A phenylalanine projects from one of the target's helices, next to an isoleucine and one turn from a lysine. It marks the binding site on this orphan protein from Pseudoalteromonas.

Target sequence: MFVGHGKYHFAIDPPFLYLELFEGFNKEGVIQFRNAMFLEYQKYPENAIHYAIVNLTHWQLGTADSMEQGRKMFENMAMRGYTNVDYLANGNSIATFYLKKLWQDLPVKVNFFDSTEQYLSQYPERRSLIKQFSEN

Starting minibinder: GKKSLQKQLSKEQAELWVEEFKKSLGGLDFEVSAKYNPKTDKSTVTIESEEYDDDSDELLYLIMKANDAVFGR

That phenylalanine is the target's Phe97. The binder lays its first strand beside target Ser93 and Ile94, and its second helix across the neighboring surface. Every structure here is a computed model, and every binding outcome is predicted from it, not measured. Each round is compared with the parent sequence, the best so far, and its replacements are kept only if they improve on it.

## Round 1: Position 52

Binder Tyr52, in a loop, rests on target Phe97. How does binding shift, if at all, with Tyr52→Thr? The prediction shifts sharply downward. Threonine makes no lasting contact, and binder Asp55 loses its backbone hydrogen bond to target Lys101. The short, branched side chain may unsettle the loop.

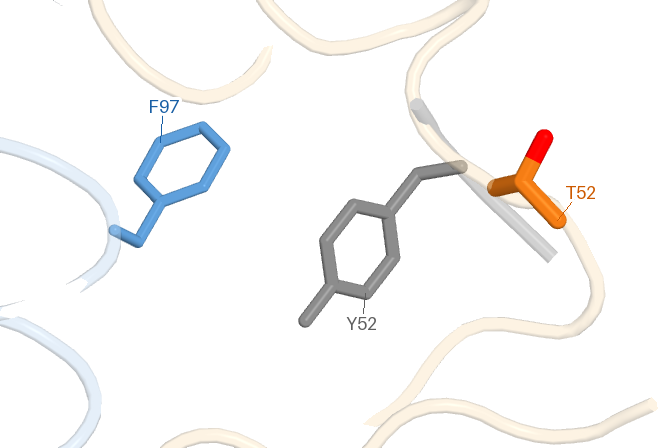
Tyr52→Thr beside target Phe97, with the old side chain gray, the new one orange and target residues blue. The close-ups each come from a single predicted structure, whose polar contacts are dashed; some don't hold up in repeat predictions, and the text doesn't count them.

## Round 2: Strand and helix

Binder Gln6 hydrogen-bonds through its backbone to target Ser93 and Ile94, while Phe71, ending the second helix, touches target Gly24 and Gln60. Does Gln6→Ser/Phe71→Gln raise, lower or preserve predicted binding? It raises it, and this becomes the parent sequence. Ser6 keeps the backbone bonds, Gln71 meets target Gly24 and Thr63, and binder Gln13 gains a hydrogen bond to target Gln60. Either replacement could be responsible.

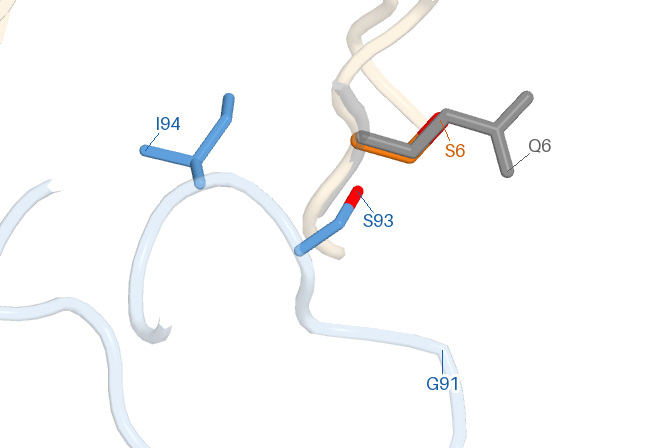
Gln6→Ser beside target Gly91, Ser93 and Ile94.

## Round 3: Positions 47 and 55

Binder Ile47, on the third strand, touches target Ile94, and the loop backbone at Asp55 bonds to target Lys101. After Ile47→Trp/Asp55→Tyr, does the binder hold more or less avidly? Far less, the model suggests. No reliable binding arrangement emerges, so crowding by either ring is only a guess.

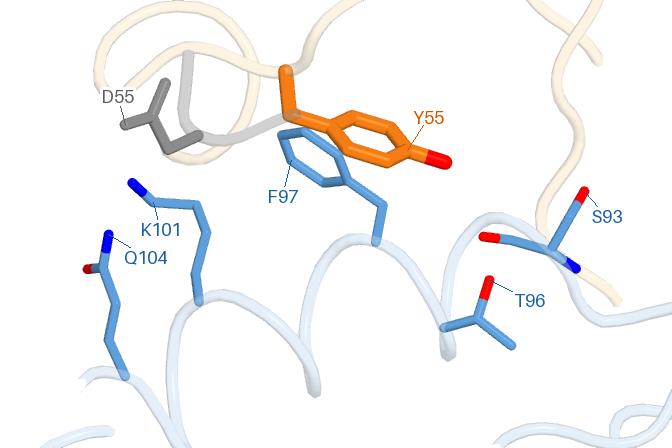
Asp55→Tyr overlaid on the parent's pose, near target Phe97, Lys101 and Gln104.

## Round 4: Position 59

Binder Leu59, in the second helix, lies against target Phe97. Which way does Leu59→Arg move binding? Steeply down, by prediction. Arginine finds no stable partner, and binder Tyr52 and Leu60 lose target Phe97 and Tyr98, respectively. A long, charged side chain probably suits this hydrophobic cluster poorly.

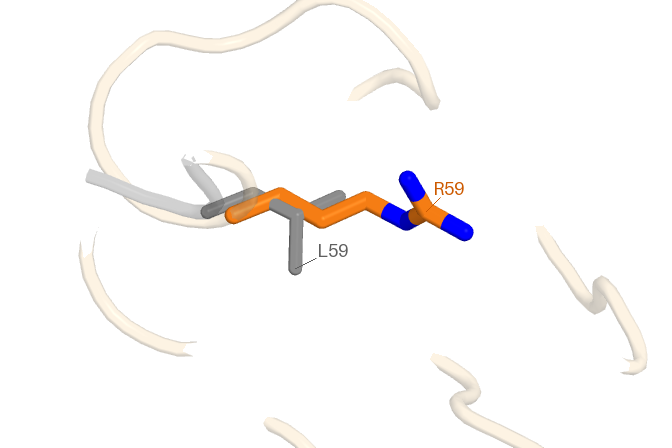
Leu59→Arg with the old binder overlaid on the new pose, where no target residue is near enough to draw.

## Round 5: Positions 54 and 59

The binder's loop residue Asp54 only grazes target Phe97 and Lys101, while Leu59 leans on Phe97. Does Asp54→Ala/Leu59→Phe strengthen, weaken or preserve binding? It greatly weakens modeled binding. Ala54 brushes target Phe97 and Phe59 packs against it, but binder Tyr52 loses it. The added ring may displace its neighbor, though alanine could contribute.

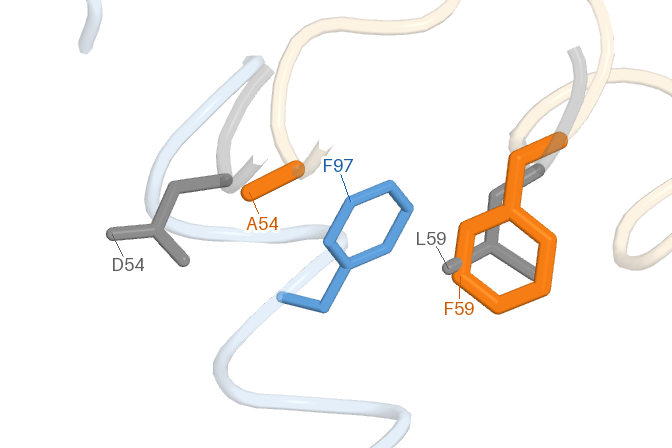
Asp54→Ala/Leu59→Phe around target Phe97.

## Round 6: Positions 6 and 60

Binder Ser6 pairs with the target backbone, and helical Leu60 contacts target Met67, Tyr98 and Lys101. Is the grip tighter or looser after Ser6→Gln/Leu60→Phe? Looser, the model says. The pairing survives and Phe60 also reaches target Phe97, but binder Met64 loses target Thr63 and Tyr98. Crowding is plausible, although undoing Ser6 may matter too.

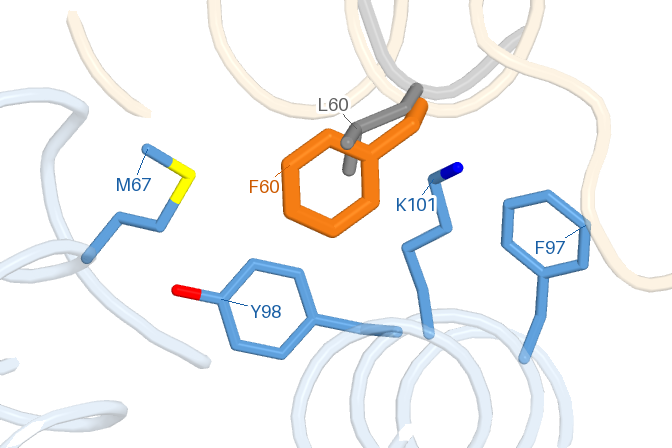
Leu60→Phe among target Met67, Phe97, Tyr98 and Lys101.

## Round 7: Positions 5 and 64

The binder's strand residue Leu5 covers target Ser93, Ile94 and Phe97, while helical Met64 spans target Thr63, Ala64, Met67 and Tyr98. How does binding respond to Leu5→Phe/Met64→Ile? With a large predicted fall. Of those target partners, Phe5 keeps only Ile94, and Ile64 only Ala64 and Met67. Both remain hydrophobic, so shape is the likelier problem.

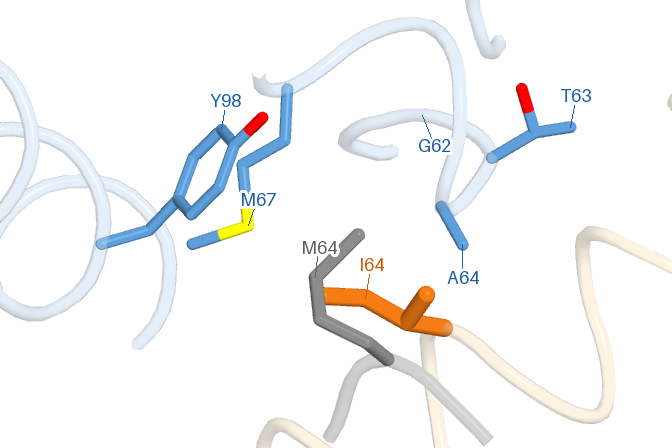
Met64→Ile near target Thr63, Ala64, Met67 and Tyr98.

## Round 8: Two glutamates

Binder Ile47 touches target Ile94, and Asp55 bonds to target Lys101. Does Ile47→Glu/Asp55→Glu raise, lower or preserve affinity? It lowers expected affinity greatly. Glu55 keeps its bond and also engages target Gln104, whereas Glu47 has no steady contact. Charge beside a hydrophobic partner is the stronger suspect.

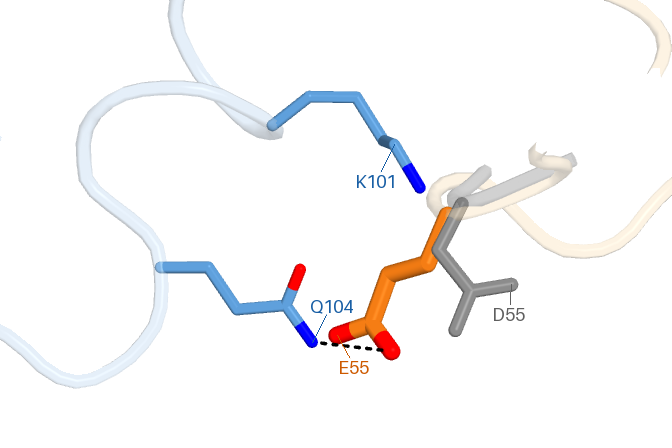
Asp55→Glu beside target Lys101 and Gln104.

## Round 9: Positions 52 and 54

Binder Tyr52 rests on target Phe97, which Asp54 skims. Does Tyr52→Phe/Asp54→Leu bind more or less avidly? Less avidly, in the model. Neither new residue holds on to the target, suggesting that extra hydrophobicity alone does not anchor this loop.

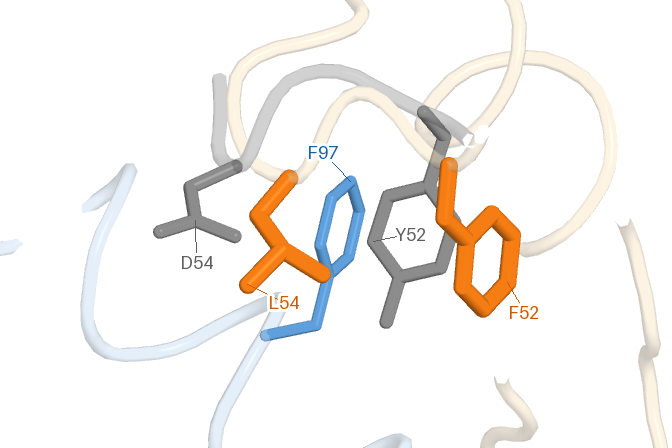
Tyr52→Phe/Asp54→Leu near target Phe97.

## Round 10: Position 54

Binder Asp54 lies at the fringe of target Phe97 and Lys101. Does Asp54→Phe shift binding? It shifts the prediction far downward. The model cannot place the binder with confidence, so contacts offer no explanation; perhaps the loop cannot accommodate a ring here.

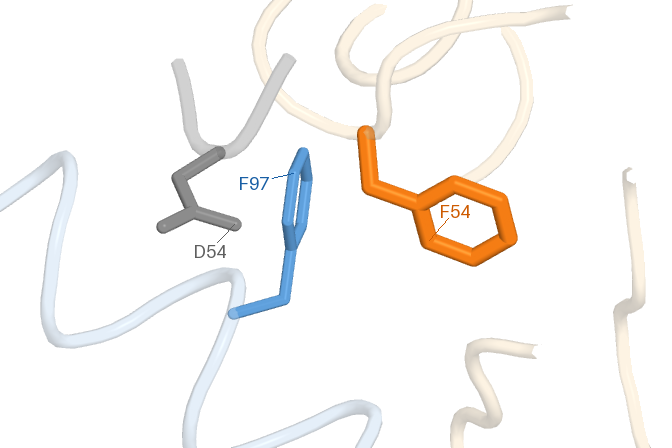
Asp54→Phe overlaid on the parent's pose, near target Phe97.

## Round 11: The two helices

Binder Gln13, in the first helix, bonds to target Gln60, and Leu60 contacts target Met67, Tyr98 and Lys101. Does Gln13→Arg/Leu60→Ala help, hurt or preserve binding? It is predicted to hurt badly. Arg13 keeps the bond, but Ala60 no longer reaches target Met67, and other second-helix contacts loosen. Alanine probably leaves a gap.

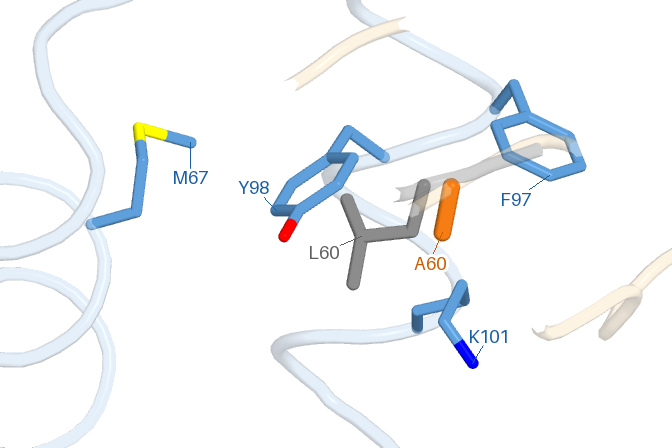
Leu60→Ala facing target Met67, Phe97, Tyr98 and Lys101.

## Round 12: Positions 7 and 9

On the binder's first strand, Lys7 bonds to the backbone of target Gln60 and touches target Ile94, while Leu9 rests on Gln60. Is binding firmer or weaker after Lys7→Arg/Leu9→Tyr? Weaker, by computation. Arg7 lies against target Gln60, Asn92 and Ile94 without the hydrogen bond, and Tyr9 keeps leucine's partner. The added bulk may fit poorly.

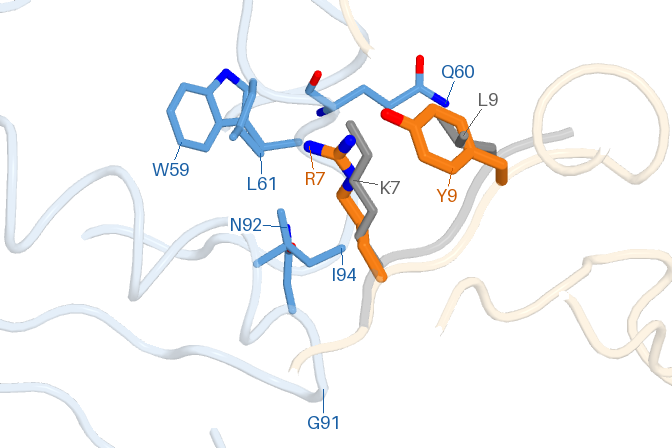
Lys7→Arg/Leu9→Tyr near target Gln60, Asn92 and Ile94.

## Round 13: Position 6

Binder Ser6 makes backbone hydrogen bonds with target Ser93 and Ile94. How does Ser6→Leu shift binding? Strongly downward, the model predicts. Leucine packs against target Gln60 and Ile94, but the bonds vanish and binder Leu5 loses its partners. The strand appears to slip, trading backbone pairing for hydrophobic contact.

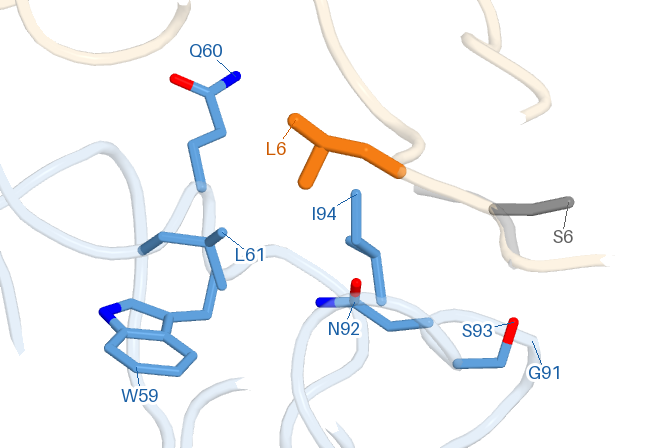
Ser6→Leu near target Gln60, Ser93 and Ile94.

## Round 14: Positions 52 and 67

Binder Tyr52 touches target Phe97, and helical Asn67 bonds to the backbone of target Gly62. Does Tyr52→Met/Asn67→Ser raise, lower or preserve binding? It raises predicted binding, giving a new parent sequence. Ser67 keeps the bond, and Met52 has no steady contact, so touching Phe97 from here is dispensable. Binder Asp55 gains a salt bridge to target Lys101 and a hydrogen bond to target Gln104. The loop may sit better, but neither replacement is tested alone.

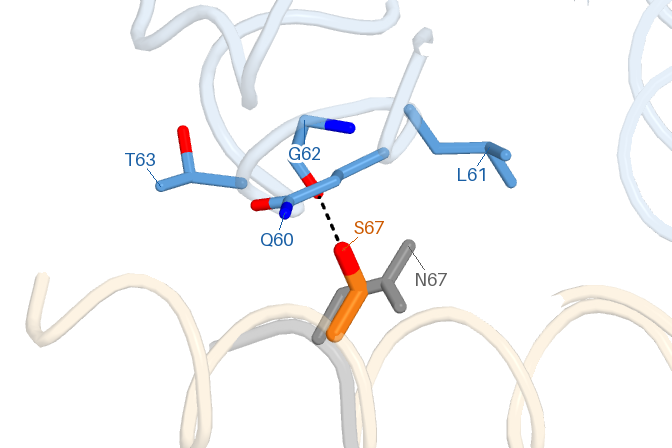
Asn67→Ser beside target Gly62 and Thr63.

## Round 15: Positions 54 and 63

Binder Asp54 now forms a salt bridge with target Lys100, and helical Ile63 contacts target Ile94 and Phe97. After Asp54→Met/Ile63→Leu, is binding more or less avid? Less, according to the model. Leu63 keeps both partners, Met54 merely brushes target Phe97, and binder Asp55 loses its new bonds. A disturbed loop could explain this.

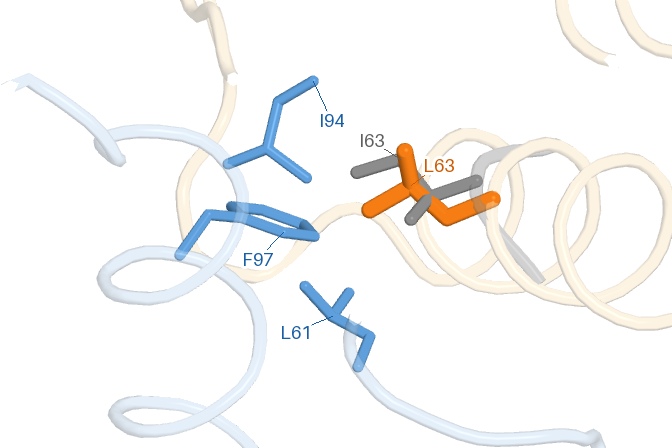
Ile63→Leu near target Leu61, Ile94 and Phe97.

## Round 16: Positions 5 and 71

Binder Leu5 covers target Ser93, Ile94 and Phe97, while Gln71 touches target Gly24 and now bonds to target Gln60. Does Leu5→Ile/Gln71→Thr shift binding? The prediction hardly moves, so the parent sequence stays. Ile5 keeps leucine's partners, and Thr71 meets target Gly24, Gly62 and Thr63, with a backbone bond to target His5. Both look like even trades.

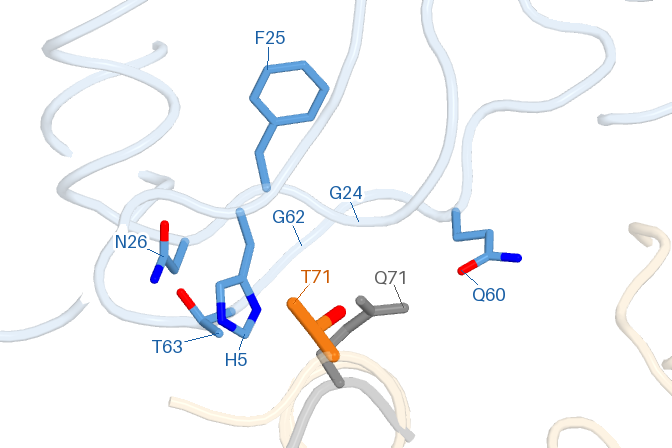
Gln71→Thr near target His5, Gly24, Gly62 and Thr63.

## Round 17: Position 54 again

Binder Asp54 pairs with target Lys100. Does Asp54→Ser raise, lower or preserve binding? It roughly preserves modeled binding, and Asp54 stays. Serine only skims target Phe97 and Lys101. The salt bridge evidently adds little, and being small and polar may suffice here.

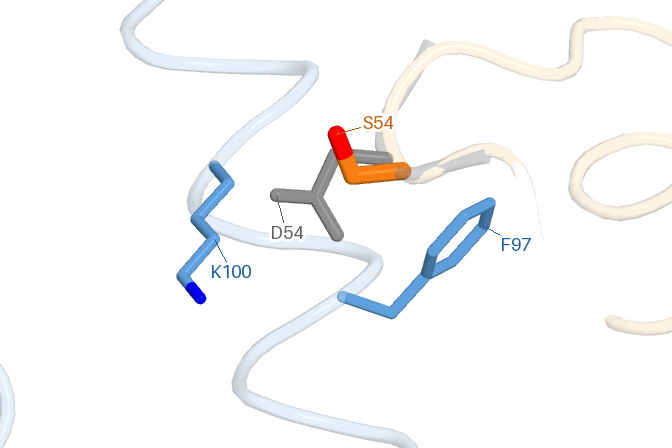
Asp54→Ser near target Phe97 and Lys100.

## Round 18: Position 7

Binder Lys7 bonds to the backbone of target Gln60 and touches target Asn92 and Ile94. Does Lys7→Met bind more or less avidly? More avidly, the model predicts, and it becomes the parent sequence. Methionine packs against target Gln60 and Ile94, although a few second-helix contacts lapse. It probably supplies lysine's reach without the cost of burying a charge.

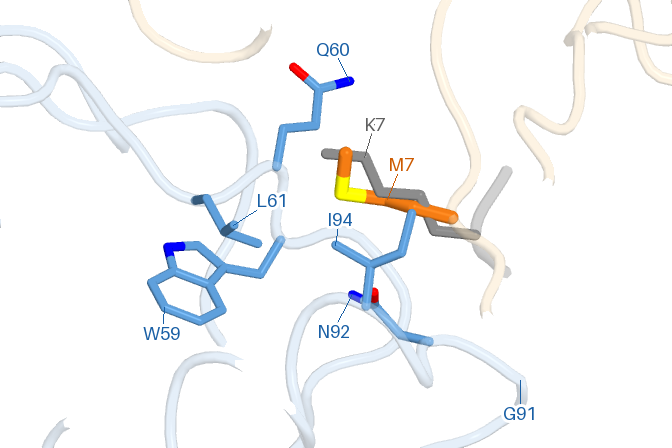
Lys7→Met near target Gln60, Asn92 and Ile94.

## Round 19: Two alanines

Binder Met7 spans target Gln60 and Ile94, and helical Asp68 touches target Ala64 and bonds to its backbone. How does Met7→Ala/Asp68→Ala shift binding? Downward, by prediction. Ala7 keeps only target Ile94, Ala68 touches target Thr63 instead, and binder Ser67 loses its bond to target Gly62. Lost reach and lost hydrogen bonds may both contribute.

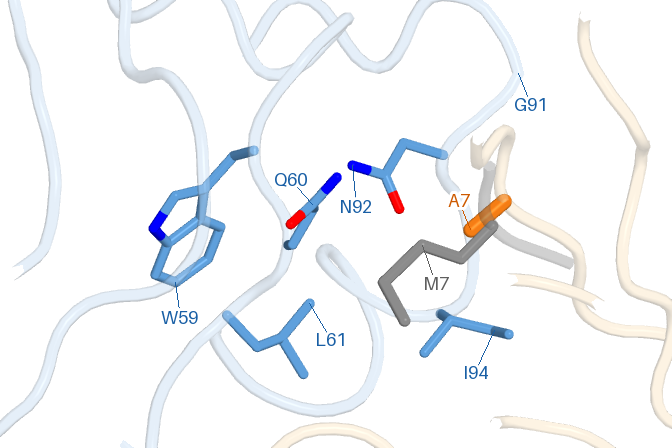
Met7→Ala near target Gln60 and Ile94.

## What the target wants

The best design comes from round 18, carries Gln6→Ser/Lys7→Met/Tyr52→Met/Asn67→Ser/Phe71→Gln, and has a confidently modeled interface with far better predicted binding than the start.

Final sequence: GKKSLSMQLSKEQAELWVEEFKKSLGGLDFEVSAKYNPKTDKSTVTIESEEMDDDSDELLYLIMKASDAVQGR

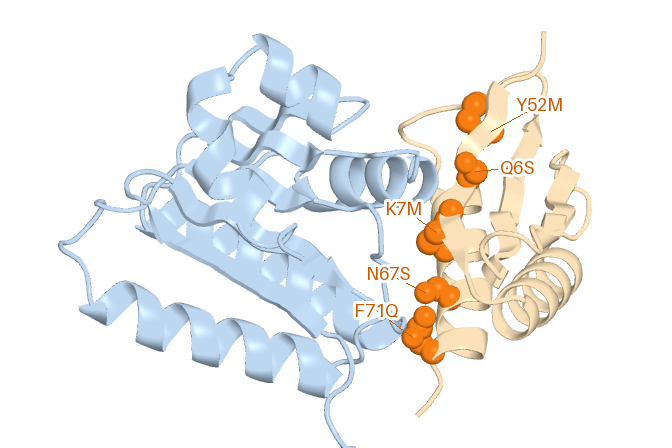
The final complex, with the target pale blue, the binder pale orange and side chains differing from the start as orange spheres.

The predictions favor aliphatic side chains around target Ile94 and Phe97, supplied by binder Leu5, Ile47, Leu59 and Ile63. Binder Leu60 and Met64 extend that surface toward target Met67 and Tyr98. On the first strand, they favor serine at position 6, preserving backbone pairing with target Ser93 and Ile94, and long, uncharged methionine at position 7.

Around this core, the favored design is polar: binder Asp55 and Asp57 pair with target Lys101, while Ser67 and Asp68 bond to the backbones of target Gly62 and Ala64. Binder position 54 accepts aspartate or serine.

The predictions disfavor arginine at binder position 59, leucine at 6, threonine at 52 and phenylalanine at 54. Paired replacements also caution, less conclusively, against charge at 47, aromatic rings at 5, 47, 59 or 60, and trimming 7, 60 or 68 to alanine.